# Reshaping a minibinder against a Fibrobacter very short patch repair endonuclease

The starting design was a 93-residue helical minibinder directed at the very short patch repair endonuclease of Fibrobacter. All structures, and all verdicts on whether binding rose, fell or held, were computed rather than measured.

Target sequence: MAARVKKKKPMTRSQMMGAVHSENTKPEVIVRKSLFHAGFRYRLHRRDLPGTPDIFVQRYGVAIFVNGCFWHQHGCKLTSRPKSNSDFWNNKFDNNIVRDIKTQHQLSLMGIRVAVIWECSLRADARVDSALVLERLENFIKSDEETIEL

Starting binder: SEEEFERLLESLPEKDQSPFRHLHRIFRAAREHLASQSGEAADSALRFVSALLRRAYRFFAAFLGGSSREILRRLYRRLLRILRRVYRERRRQ

Predicted starting complex, target first:
């Protein structure tokens, strides 16, 4: 008898990342798709937690922040340098950076483990293959490490 | 001290002073946060504030060249030493 064909052909991580980059998918969505592909369940935008983590993996107690490099002044290639003295040299960016660190420490004191992923690490032109970055995130979630920054 | 920092600023070209002011402001916030912690909470606080200061240093150093950049590097190293001293005092308590 003819064999029953019932197979969904699951994408490999490499194929998924290729599709993600060709579609210019937003960084947060890239992370969510990777976590879903790996079988993790999560909640989005937990407003009851310090800093309203973008993604919270409740089973493992992991808060994930997907930081835009411009808004959080990462200092990488994606961070534009404003030409206006008044816009850049006010205290606004200093306050954002300090708040981010205090928030992450607060979460750590609550026993919530923190992962920070920068958008520049997820681009197709990143120094490190973004599939490897996402694999490191998954390994971190399953580990007992308290923090990671990717 | 604050007085030493102000003397340092006055020794720099005015165009190079902003990176120093911002690094120092971030350091003060980091020191205050670390000083409010004790015991095991100080361990994690040191890790977080040290990472903050390093990121700030790398970012602001990019606006400087020559001797001003080297002076910022020396300031950064001194500020780290101060944070570690605060940490040791808080850890003992």
């Amino acid at each position: 008898m003819a064999a029953r064909v019932k197979k969904k052909k699951p994408m490999t991580r490499s194929q998924m990342m290729g599709a993600v980059h060709s579609e210019n998918t937003k960084p947060e969505v890239i992370v969510r798709k990777s976590l879903f592909h790996a079988g993790f369940r999560y909640r989005l935008h937990r407003r009851d937690l310090p800093g309203t983590p973008d993604i919270f993996v409740q089973r493992y107690g992991v808060a994930i922040f997907v930081n835009g490099c411009f808004w959080h002044q990462h200092g990488c290639k994606l961070t534009s340098r404003p030409k206006s003295n008044s816009d850049f040299w006010n205290n606004k960016f200093d306050n954002n950076i300090v708040r981010d660190i205090k928030t992450q420490h607060q979460l750590s004191l609550m026993g919530i483990r923190v992962a920070v992923i920068w958008e520049c690490s997820l681009r197709a032109d990143a120094r490190v293959d973004s599939a490897l970055v996402l694999e490191r995130l998954e390994n971190f979630i399953k580990s007992d490490e308290e923090t990671i920054e990717l | 001290s604050e007085e030493e920092f102000e003397r340092l600023l006055e020794s720099l070209p005015e165009k190079d002073q902003s990176p120093f002011r911002h690094l120092h402001r971030i350091f003060r916030a980091a020191r205050e946060h670390l000083a409010s912690q004790s015991g095991e909470a100080a361990d994690s606080a040191l890790r977080f504030v040290s990472a903050l200061l390093r990121r700030a240093y790398r970012f602001f150093a990019a606006f400087l060249g020559g001797s001003s950049r080297e002076i910022l590097r020396r300031l950064y190293r001194r500020l780290l030493r101060i944070l570690r001293r605060v940490y040791r005092e808080r850890r003992r308590q």

The binder's second and third helices lay along a target helix bearing D94, I97, V98, I101 and H105. At one end, binder H33, S44 and F48 gathered around target H105. At the other, binder S18, P19, H22, F60 and F63 surrounded target W89. Each design below was built on, and compared with, the best so far, called the template.

## A45->I + F48->W + R55->L

In the binder's third helix, A45 grazed target H105, F48 lay against target Q104, H105, S108 and T147, and R55 leaned on target W118. The design underperformed badly in silico and could not be placed reliably. Added bulk near H105 may have crowded the interface.

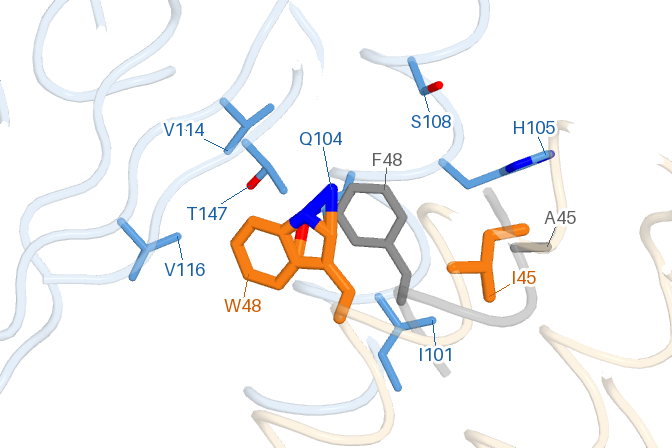
F48->W and A45->I near target Q104, H105 and S108, with old side chains gray, new ones orange and target residues blue. Dashes in these pictures mark polar contacts in a single prediction; only those that persist from model to model count as bonds in the text.

## R55->A + F63->L

Binder R55 rested on target W118, and F63 on target R81, F88 and W89. This pair was a far poorer predicted binder, with no dependable placement. Both replacements shrank side chains that met aromatic rings, possibly costing buried surface.

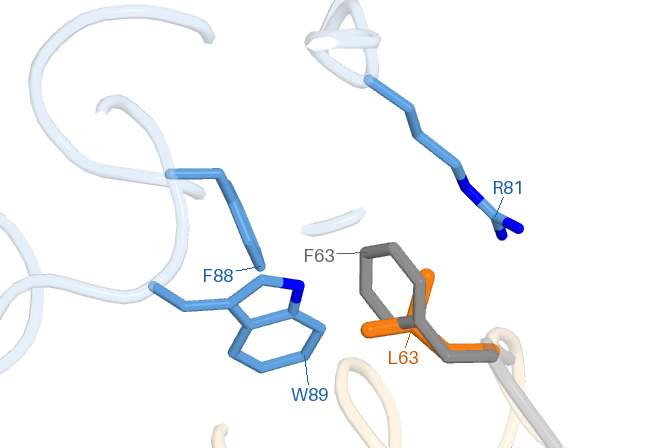
F63->L, overlaid on the template's pose, with target R81, F88 and W89.

## R25->V + Q37->R + F48->Q

Binder R25 formed a salt bridge with target D94, loop residue Q37 touched target H105, and F48 covered the patch around it. The replacements were predicted to impair binding severely, leaving the pose uncertain. Losing either the charge pair or the ring could have been responsible.

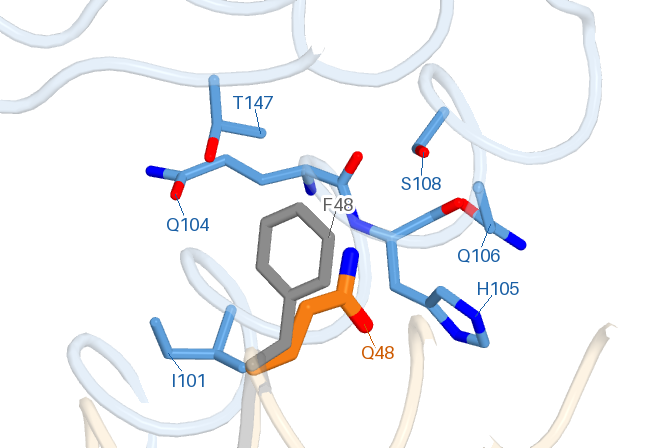
F48->Q, overlaid on the template's pose, with target I101, Q104, H105 and S108.

## L52->Y + F60->Y

On the third helix, binder L52 contacted target I97, V98 and I101, while F60 contacted target W89. This design outperformed the start in silico and became the template.

The binder shifted, setting Y52 against target D100, I101 and Q104 and bringing H33 onto target I101. Y60 had no stable partner, and S18, P19 and H22 lost contacts with target W89. The new seating may have suited the target helix better, though neither tyrosine could be credited alone.

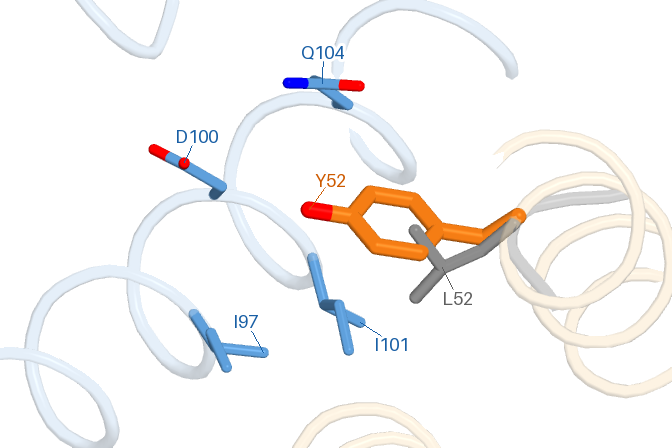
L52->Y, with the old binder overlaid on the new pose, near target I97, D100, I101 and Q104.

## I26->W

Binder I26, on the second helix, now sat against target I97. Tryptophan made a much poorer predicted binder, for which no trustworthy pose emerged. Its large ring was probably too much for the space.

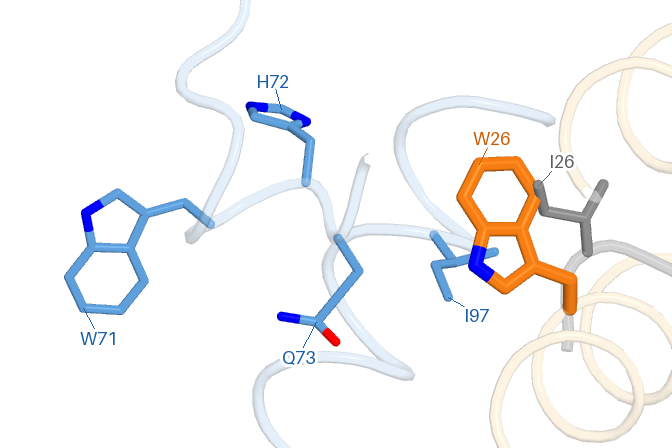
I26->W near target W71, H72, Q73 and I97.

## P19->T + Y60->F

Neither binder P19 nor Y60 had a lasting target contact. The design fell far below the template in silico and had no well-defined placement. The contacts did not explain this.

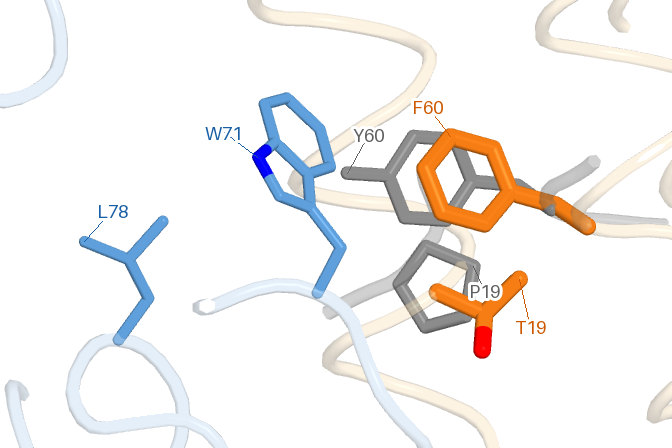
Y60->F and P19->T with target W71 and L78.

## H22->L + F63->T

Binder H22 and F63 both lacked steady partners in the template. Predicted binding was essentially preserved, and the template was kept. In a shifted pose, L22 brushed target Q73, G75 and R81, T63 stayed free, and binder F59 and Y60 reached target H74. These loop contacts apparently brought no net benefit.

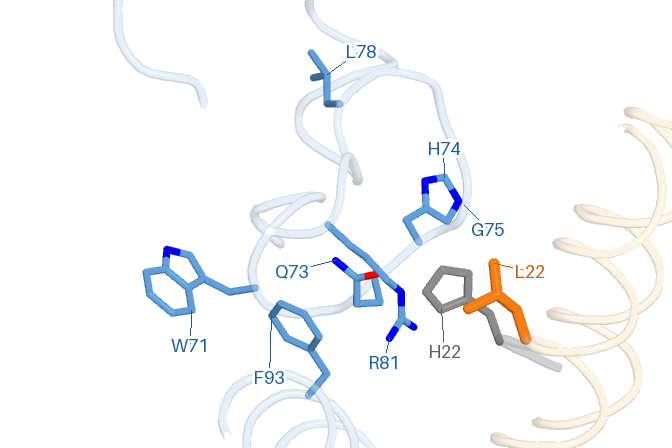
H22->L near target Q73, G75 and R81.

## Y52->F

Binder Y52 lay across target D100, I101 and Q104. Removing its hydroxyl left predicted binding about level, so tyrosine stayed. F52 kept those neighbours and added target I97, while binder F59 reached target R81. The ring therefore seemed to matter more than the hydroxyl.

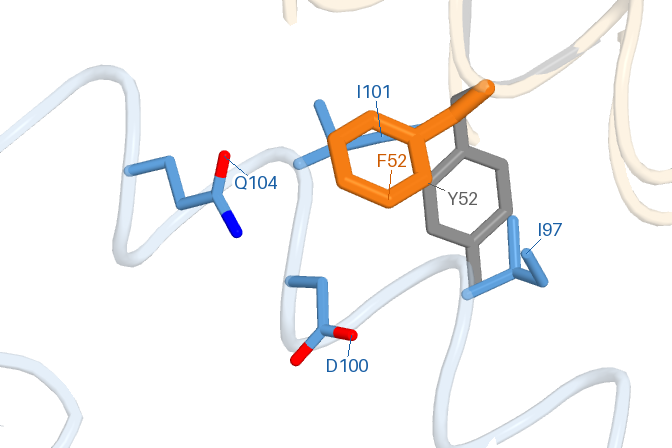
Y52->F, with the old binder overlaid on the new pose, near target I97, D100, I101 and Q104.

## I26->V + A45->E + R47->F

Binder I26 touched target I97, A45 touched target H105, and R47 paired with target E146. Together, the replacements were predicted to impair binding greatly, and the complex could not be modelled with confidence. A lost salt bridge, reduced packing or a charge pushed into the interface could each have contributed.

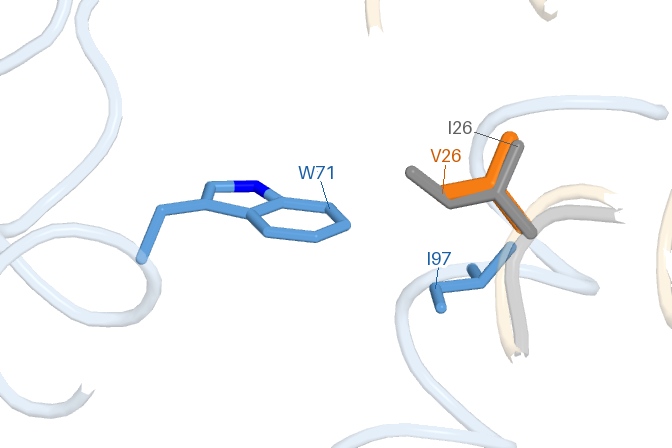
I26->V, overlaid on the template's pose, with target W71 and I97.

## F48->N + A56->I + Y60->F

Binder F48 covered target Q104, H105 and S108, whereas A56 and Y60 had no consistent contacts. The design underperformed by a wide margin in silico, without a reliable pose. Losing the ring at 48 was a plausible cause, but Y60->F had also appeared in an earlier sharp decline.

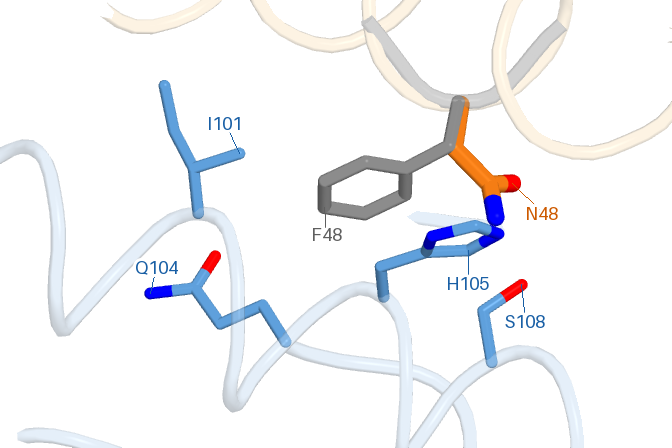
F48->N, overlaid on the template's pose, with target I101, Q104, H105 and S108.

## E14->A + F63->Y

Binder E14 and F63 made no persistent contact with the target. The design matched the template in silico and was not adopted. The pose moved, with A14 still free and Y63 only skimming target H74 and C120, suggesting that both positions were peripheral.

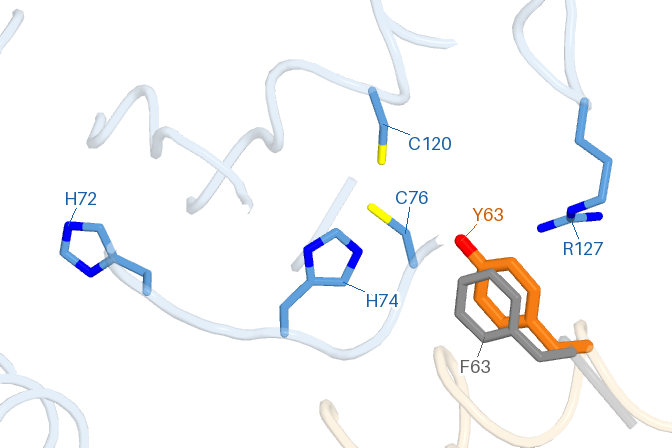
F63->Y near target H74 and C120.

## F48->H

This replacement addressed binder F48 alone, with its contacts to target Q104, H105 and S108. The result was a far poorer predicted binder.

H48 hydrogen-bonded to target Q104 but left the other residues. As the pose shifted, binder S44 lost target H105, R47 lost target E146, and H33 lost target K102. A smaller, more polar ring apparently could not anchor this end, and the new hydrogen bond did not compensate.

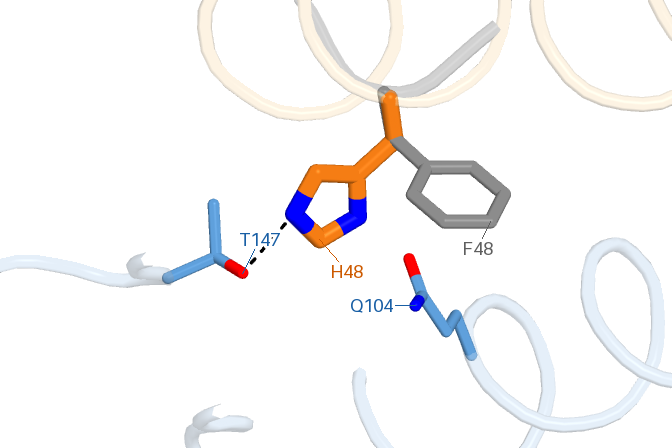
F48->H, with the old binder overlaid on the new pose, near target Q104 and T147.

## H22->L + H33->Y + F63->E

Binder H33, on the second helix, contacted target I101 and K102 and hydrogen-bonded to target H105, while H22 and F63 had no firm partners. The combination was predicted to improve binding and became the template.

Y33 kept the histidine's contacts, L22 grazed target G75, and E63 stayed free. The binder moved, so that R25 gained target Q73 and I97, I26 lost target I97, and the R47 salt bridge broke. Binder R21 also approached the like-charged target R81. This design alone could not show which replacement helped.

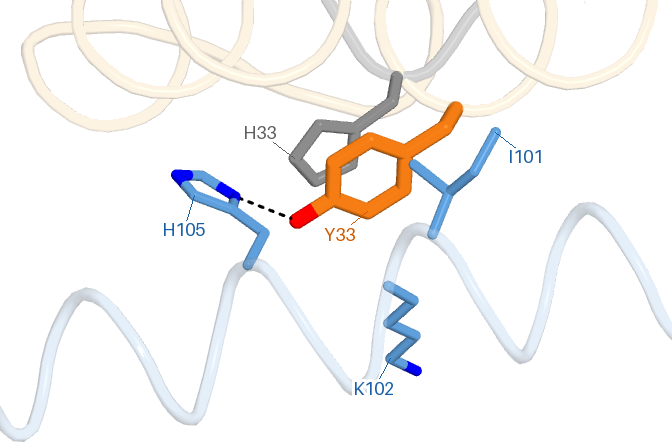
H33->Y against target I101, K102 and H105.

## Y33->H

Binder Y33 spanned target I101, K102 and H105. Restoring histidine gave a poorer predicted binder, so tyrosine remained. In a different pose, H33 still hydrogen-bonded to target H105 but traded I101 and K102 for Q104. Tyrosine's larger ring probably held the second helix in a more favorable position.

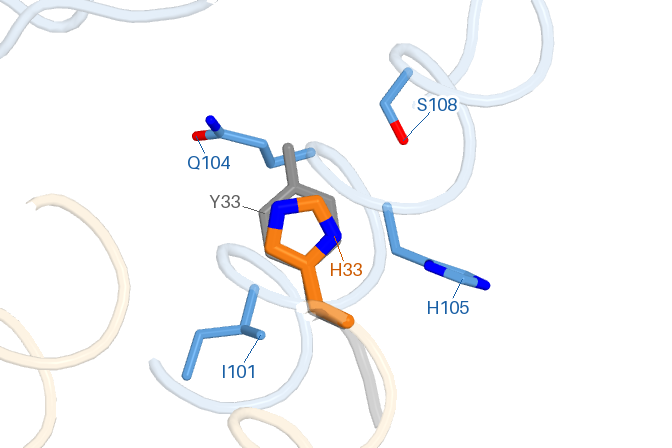
Y33->H, with the old binder overlaid on the new pose, near target I101, Q104 and H105.

## R28->G

Binder R28, also on the second helix, formed a salt bridge with target D94. Glycine underperformed in silico. It made no stable contact, and binder R25 lost target Q73 and F93, although I26, R47 and R55 gained partners. The missing charge pair and glycine's tendency to loosen helices were both plausible causes.

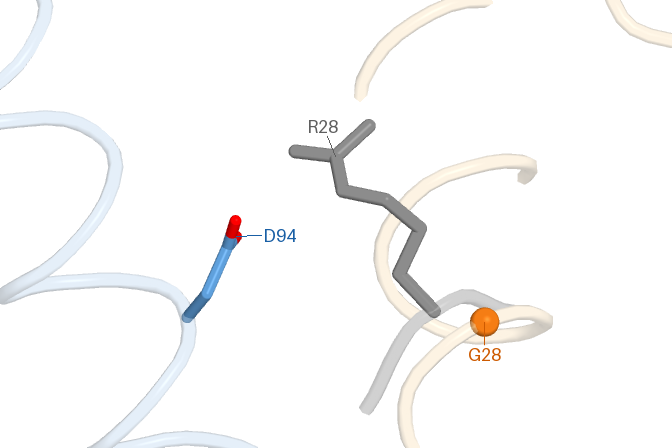
R28->G beside target D94.

## L72->M

Binder L72 sat on the fourth helix, without a regular target contact. Methionine was neutral for predicted binding and was not carried forward. It too made no contact, as expected of a conservative replacement away from the interface.

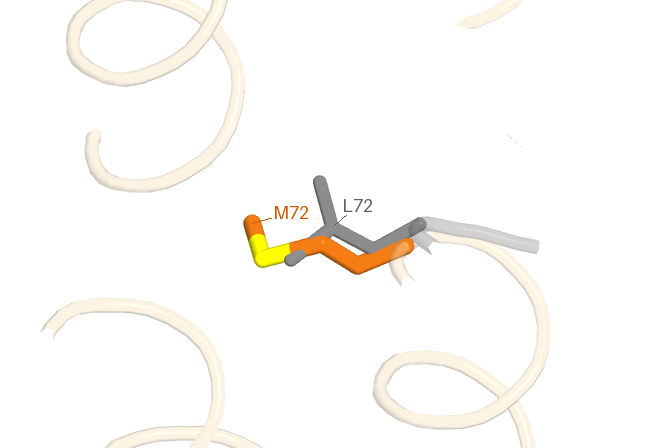
L72->M, with no target residue close enough to be drawn.

## L22->H

Binder L22 only brushed target G75. The return to histidine outperformed the template in silico and was kept.

H22 hydrogen-bonded to the backbone of target Q73 and nestled against Q73, G75 and T79, while binder F59 let go of G75. An exposed loop backbone offers polar groups that histidine can use and leucine cannot. This likely depended on the pose, since H22 had lacked a steady partner in the previous template.

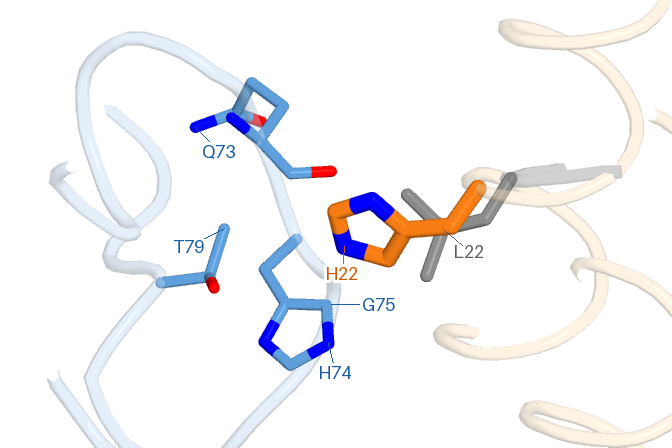
L22->H near target Q73, G75 and T79.

## What this target wants from a binder

That last design was the best overall and a far better predicted binder than the start, with a confidently modelled interface. It carried H33->Y + L52->Y + F60->Y + F63->E.

Final binder: SEEEFERLLESLPEKDQSPFRHLHRIFRAAREYLASQSGEAADSALRFVSAYLRRAYRFYAAELGGSSREILRRLYRRLLRILRRVYRERRRQ

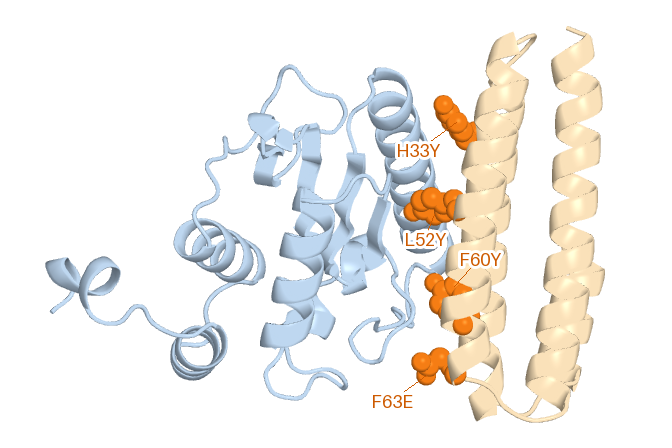
The final complex, with the target pale blue, the binder pale orange and side chains that differ from the start as orange spheres.

The predictions favored aromatic side chains along the target helix around I101 and H105. Binder position 48 did best as phenylalanine, 33 preferred tyrosine to histidine, and 52 accepted tyrosine or phenylalanine. Binder Y33 and S44 supplied hydrogen bonds to target H105.

Polar and charged groups served the margins. Binder R25 and R28 paired with target D94, and R55 with target E149, though only R28 was tested alone. At the target's Q73–T79 loop, the predictions favored histidine at binder position 22. Binder F59 and Y60 also met this loop at H74, with Y60 hydrogen-bonding to its backbone.

The models argued against histidine at binder position 48, tryptophan at 26 and glycine at 28. Other replacements of F48, and the removal of the Y60 hydroxyl, fared badly but were tried only in combination. Binder positions 14 and 72, and 63 once the binder had left target W89, appeared tolerant.